# Mutations in a minibinder against a Dyella host attachment protein

The target is the host attachment protein from Dyella.

Target sequence: MNKTVWIVVANRGVARLFQARQPTGPLEELDAFIHPEARLHEQDLVSDRPGRGFDRSGPGSHAEEPDTTMVELETSNFALELSRFLLKGRTDGRFDGLMLIAAPAFLGSLRERLDGPTKGRIMLEVAKNLVHLDAASVRSYLPDRLYSAVAG

Starting binder sequence: NEERKELIKIEIKEVVIIIKDLIKIMIKKIKERPKNMSKEEYKEEMEKMIERLKRYLKFYKKLIEKLNQ

Computed backbone of the complex, before any changes:
């Protein structure tokens, strides 16, 4: 009996959702997401925010990061959006297994938002930003057989 | 500055991939409304996808503007 596996490929600003209905073979693209707010915070500070009418063109200083809280908030909001989507997929019976491929910091944020039953469906975690790869290339980072009757 | 522009170009490529995938998925749903979906559910889903696409196109435009700075 074949299982349905969902594969999330994400970073803090974009995500791609793939599906596999067989243990081998190609991935189907199921949905795709952008969270622009996680990447536009600096532009918002320059162009849209009252009281910040100045141009910061020099090399960035990292001793003070006043935008870190807003980036963390928007990253958390994106992780929440994805976690809600995954929760609904689980409760609707749309997948039996889940694989997460995400940039390291975002992988942590996403895991924090998943409930216990959804975490229990995780078969694989890969801490890599692979959002730019096509489906065939993403498939090559996964095991040849996504699930097996034999304990791995 | 050239390194900054290269990073923006990479970001644009990622965004274009997502927008293209969404449009393809939407076109498929327009041509073949899923049988398990009521007319009301279909309308809601399509409206949500259209709203996301609008947000993403606005973001794409901002990236193009940023590249030209």

All structures and binding effects described here are computed predictions, not experimental measurements.

1. The first variant examines R52Q in the binder's second helix. R52 forms a salt bridge with target D31, hydrogen-bonds to the backbone of A32 and rests against F33. Predicted binding is greatly diminished relative to the starting design. The variant cannot be placed reliably on the target, plausibly because glutamine lacks the charge and reach to maintain these interactions.

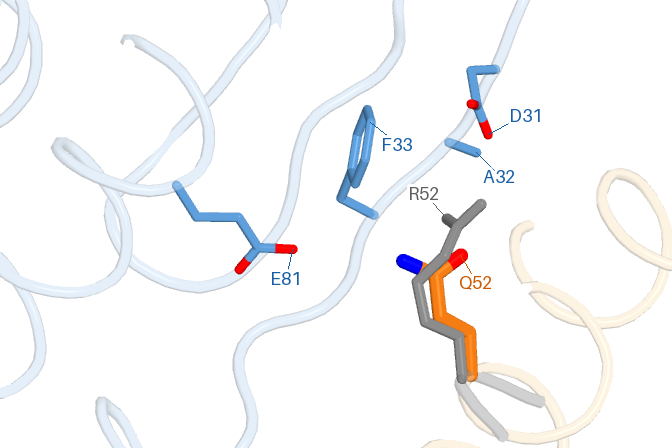
R52Q near target D31, A32 and F33, with the old side chain gray, the new one orange and target residues blue. The close-ups each come from a single predicted structure, whose polar contacts are dashed; the text counts only contacts that most of the models share.

2. Binder R55, a turn further along, forms a salt bridge with target E37. Following R55A, the complex shows severely impaired binding in the prediction. No dependable binding arrangement emerges, suggesting that the starting design relies on this charge pair.

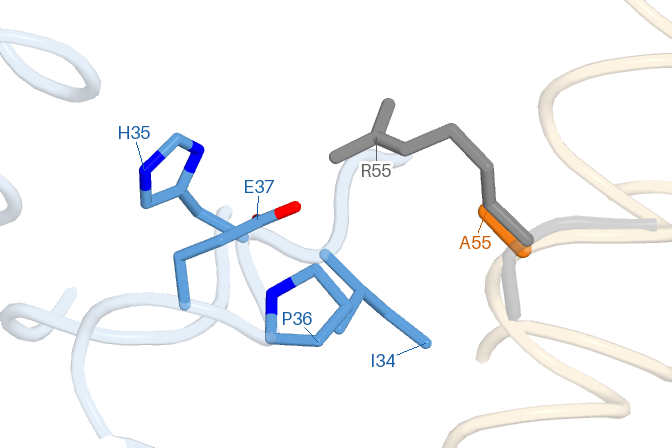
R55A beside target I34, H35, P36 and E37.

3. Binder Y56, also in the second helix, lies against target F33 and I34 and hydrogen-bonds to the I34 backbone. When Y56V is introduced into the running best, predicted binding declines. The binder's placement becomes uncertain, perhaps because valine offers neither a broad ring nor a hydroxyl to the target strand.

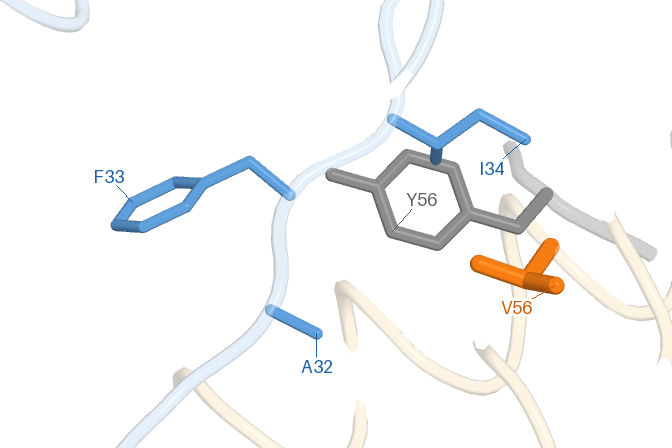
Y56V with target A32, F33 and I34.

4. Here V15Q is examined, at a first-helix position that only grazes target I34. Predicted binding is essentially unaffected, and the mutation is not kept. Glutamine makes the same marginal contact, so there is probably little to gain or lose from the exchange.

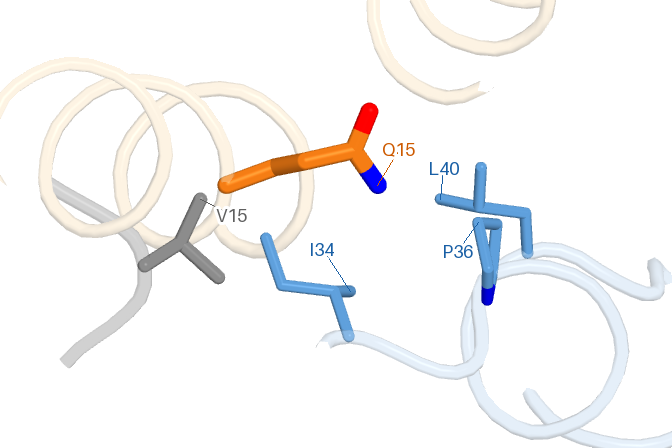
V15Q near target I34, P36 and L40.

5. Y56I replaces the tyrosine that engages target F33 and I34 with a branched aliphatic residue. Following this mutation, the modelled complex shows impaired binding. Isoleucine still touches I34 but loses F33 and the backbone hydrogen bond, which suggests that hydrophobicity alone is insufficient here.

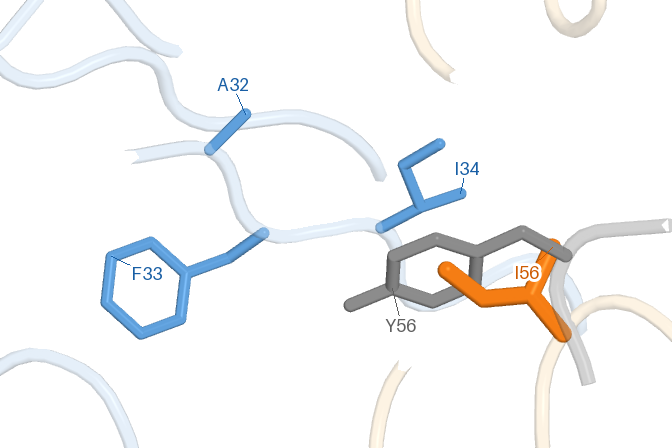
Y56I beside target A32, F33 and I34.

6. Binder D21, in the first helix, forms a salt bridge with target R16 but also sits against the like-charged E29. When D21I is introduced, predicted binding improves greatly, and the variant becomes the running best. Isoleucine contacts target R16, E29 and A32, while binder E14 gains a hydrogen bond to target N11 and a contact with H132. Relief of the repulsion, together with packing against the nonpolar parts of these side chains, probably outweighs the lost salt bridge.

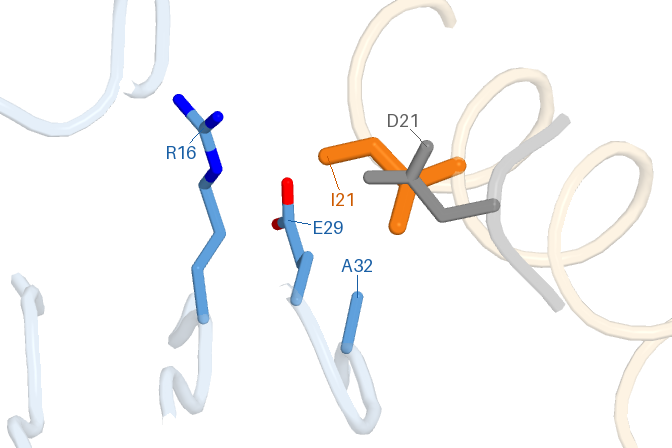
D21I among target R16, E29 and A32.

7. The next variant examines R4L, near the start of the first helix, where arginine has no consistent target contact. Predicted binding is enhanced, and R4L is carried forward alongside D21I. Leucine settles against Q43 and V46 on a target helix. Binder E3 now touches target V46 and forms a salt bridge with R49, and binder L7 meets target E42, although binder E11 loses its salt bridge with target R39. A small hydrophobic anchor appears to bring this end of the helix into the interface.

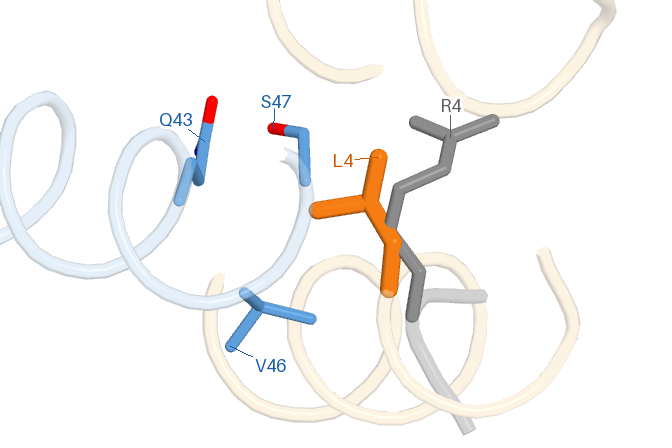
R4L near target Q43, V46 and S47, with the earlier binder overlaid on the new pose.

8. Binder M49, in the second helix, makes no lasting contact with the target. Following M49R, predicted binding is severely impaired, and the binder has no well-defined placement. Interface contacts do not explain this, though a charge here might disturb packing between the binder's own helices.

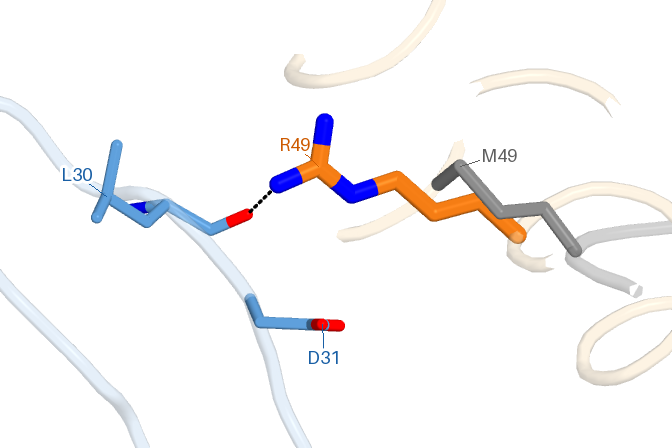
M49R with target L30 and D31.

9. Binder L22, in the first helix, rests on target A32. When L22R is introduced into the running best, computed binding declines. Arginine keeps that contact and adds a salt bridge with target D31, but binder I8 and E11 lose their packing against target Q43. The new charge pair may add little because binder R52 already engages D31.

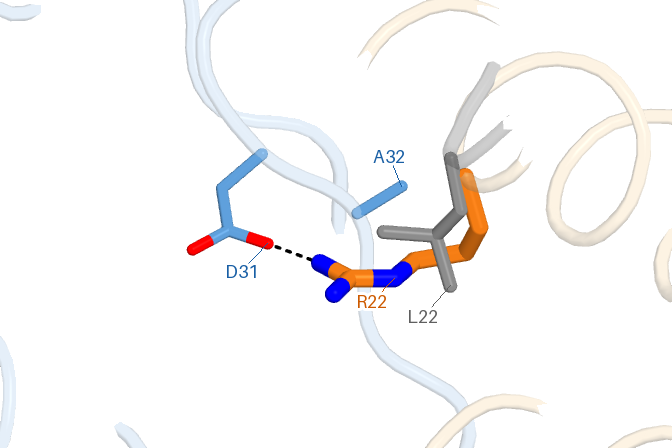
L22R beside target D31 and A32.

10. Here F59Y is examined, at a second-helix ring that contacts target I34, P36, R39 and L40. Predicted binding is diminished. Tyrosine retains only P36 and L40, and although binder E11 regains its salt bridge with target R39, binder L7, I8 and I17 lose contacts. The added hydroxyl may fit poorly in this largely nonpolar patch.

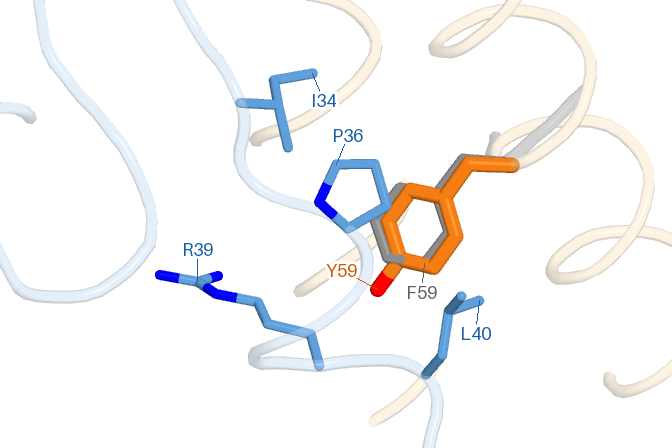
F59Y among target I34, P36, R39 and L40.

11. Binder L4 sits against target Q43 and V46. Following L4M, the modelled complex shows impaired binding. Methionine finds no stable contact, and the neighbouring binder residues E3 and L7 lose interactions with target V46, R49 and E42. The site seems to depend on leucine's branched shape, which a flexible nonpolar chain does not reproduce.

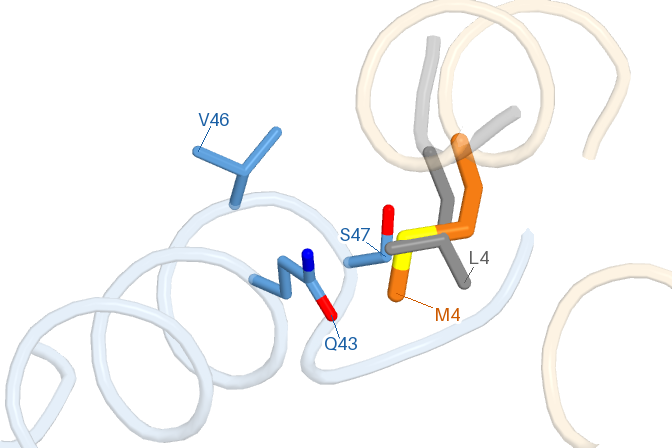
L4M near target Q43, V46 and S47.

12. Binder I18, midway along the first helix, contacts target V14, R16, A32, F33 and I34. When I18P is introduced, predicted binding declines sharply. Proline keeps only V14 and I34, and the binder shifts, bringing its I19 onto target I34 and detaching its L4. Proline probably distorts the helix as well as removing a central hydrophobic side chain.

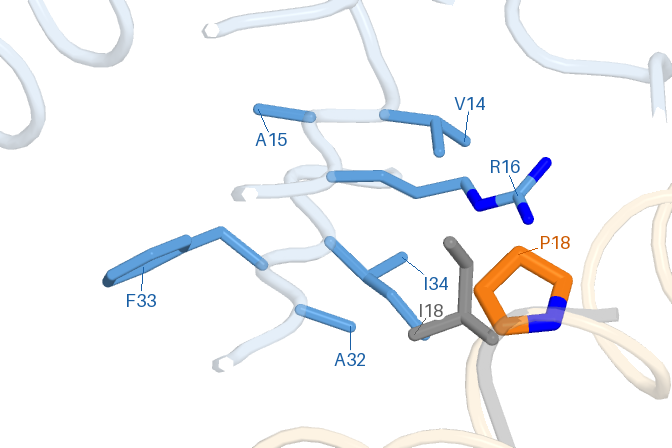
I18P with target V14, R16, A32, F33 and I34.

13. This variant examines R52K, replacing the arginine that engages target D31, A32 and F33. Computed binding is diminished. Lysine preserves the salt bridge and backbone hydrogen bond, and binder R55 gains a salt bridge with target E37, but both the lysine and binder I18 lack contact with target F33. Arginine's flat guanidinium group therefore seems to supply packing as well as charge.

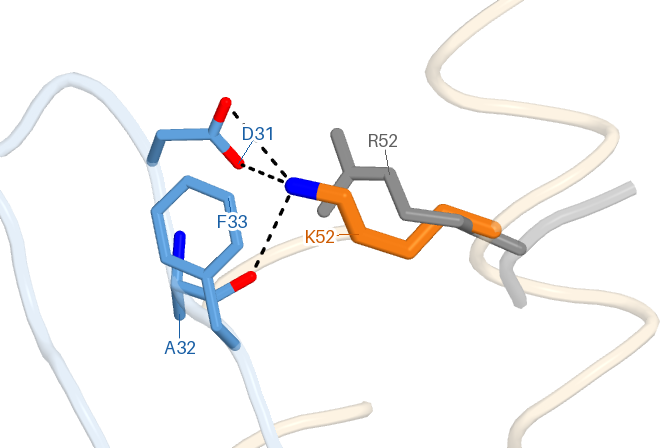
R52K beside target D31, A32 and F33.

14. Binder K28, late in the first helix, forms a salt bridge with target E28. Following K28I, predicted binding is severely impaired. Isoleucine makes no persistent contact, and the distant binder residues E3 and L4 lose their packing, despite new salt bridges from binder E11 and R55. The lysine may tether one end of the helix and so help align the other.

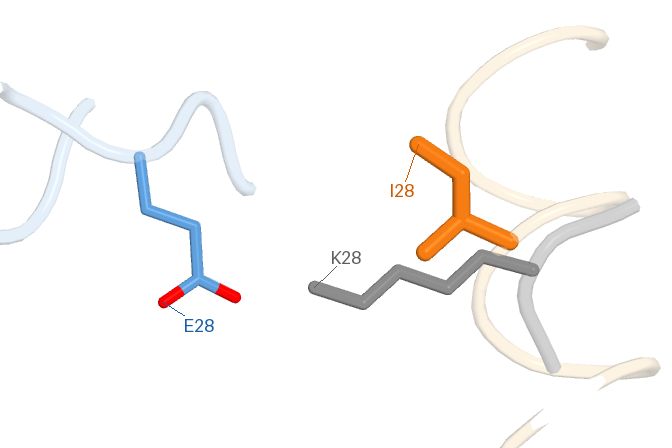
Binder K28I with target E28.

15. R52F puts an aromatic ring in place of the arginine bound to target D31, A32 and F33. When it is introduced into the running best, predicted binding declines steeply. The binder shifts, its F52 and Y56 meeting target P36 while its E3 and L4 lose contacts. A flat side chain without charge or hydrogen-bond donors apparently cannot hold the original alignment.

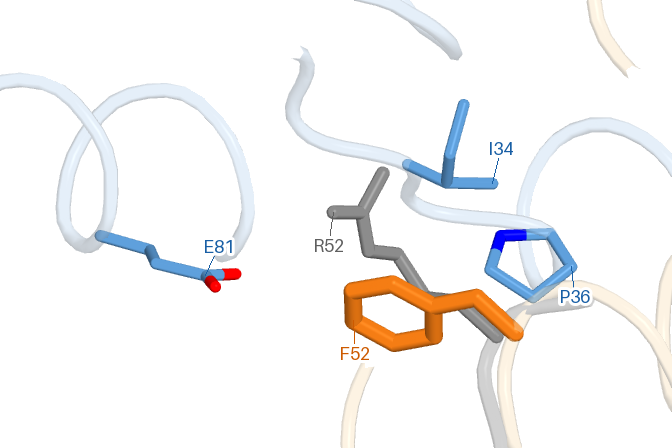
R52F near target I34, P36 and E81, with the earlier binder overlaid on the new pose.

16. Here L4S is examined, exchanging the leucine that touches target Q43 and V46. Modelled binding is diminished. Serine does not engage the target, and binder E3 and L7 lose contacts as they do with methionine. It is probably too small and polar to anchor against target V46.

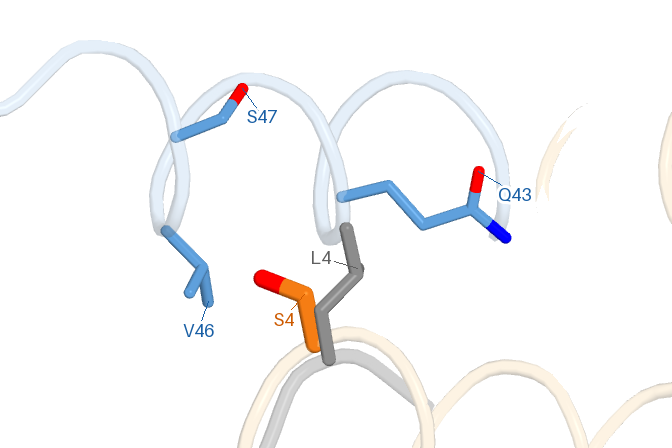
L4S near target Q43, V46 and S47.

17. Binder I21 lies against target R16, E29 and A32. Following I21P, the predicted complex shows greatly impaired binding. Proline touches only E29, and contacts from binder E3 and L4 are lost. Reduced packing and a disrupted helical backbone are both likely contributors.

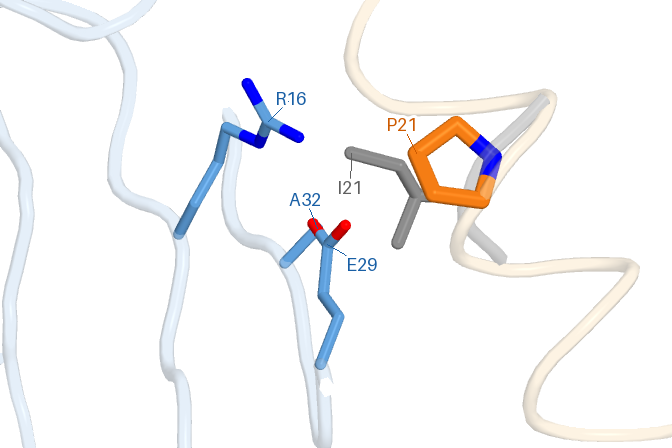
I21P among target R16, E29 and A32.

18. Y56F removes the hydroxyl from the tyrosine that contacts target F33 and hydrogen-bonds to the I34 backbone. When it is introduced, predicted binding falls sharply. No trustworthy placement is found even though the ring remains, which points to the hydrogen bond as an important part of tyrosine's contribution.

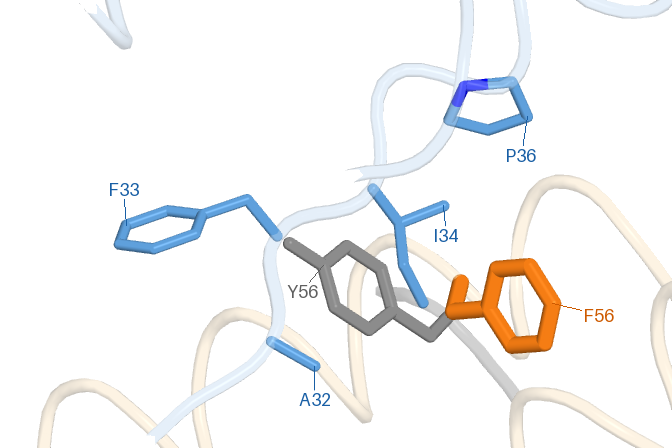
Y56F beside target A32, F33, I34 and P36.

19. Here I21D is examined, restoring the starting aspartate where isoleucine contacts target R16, E29 and A32, now with binder L4 present. Predicted binding is greatly diminished. The salt bridge with target R16 returns, as does the close approach to the like-charged E29, and binder E3, L4 and L7 lose contacts. This supports the inference that a negative charge here costs more than it gains.

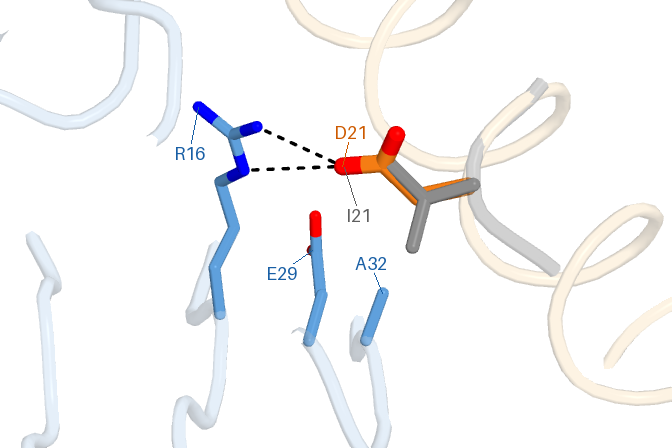
I21D with target R16, E29 and A32.

The best design overall carries D21I and R4L. It is predicted to bind far better than the starting design, and its interface is modelled with confidence.

Final binder sequence: NEELKELIKIEIKEVVIIIKILIKIMIKKIKERPKNMSKEEYKEEMEKMIERLKRYLKFYKKLIEKLNQ

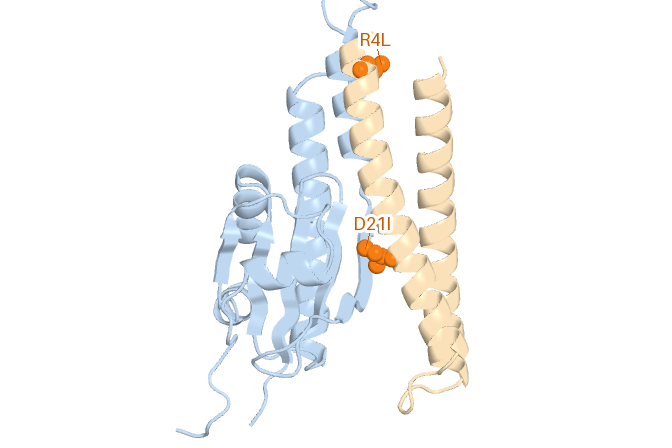
The final complex, with the target pale blue, the binder pale orange and the side chains changed by R4L and D21I shown as orange spheres.

The predictions favor a binder whose first helix lays nonpolar side chains across the target's strands. Binder I18 is central, flanked by I21, L22 and I25, and position 21 does better with isoleucine than with an acid beside target E29. The ends of this helix appear to be held by leucine at position 4, against target Q43 and V46, and by lysine at position 28, paired with target E28. Salt bridges from binder E3 to target R49 and from binder E14 to target R39 accompany this packing, although neither position is tested by mutation.

On the second helix, the predictions favor arginine at 52 and tyrosine at 56, each combining contact with target F33 and a hydrogen bond to the strand's backbone, and phenylalanine at 59 for the patch around target P36 and L40. They also favor retaining binder M49 and R55, though neither makes a steady target contact in the final model. They disfavor proline within the first helix and even conservative replacements at positions 4, 52, 56 and 59. An extra salt bridge is not expected to help when it comes at the expense of close packing.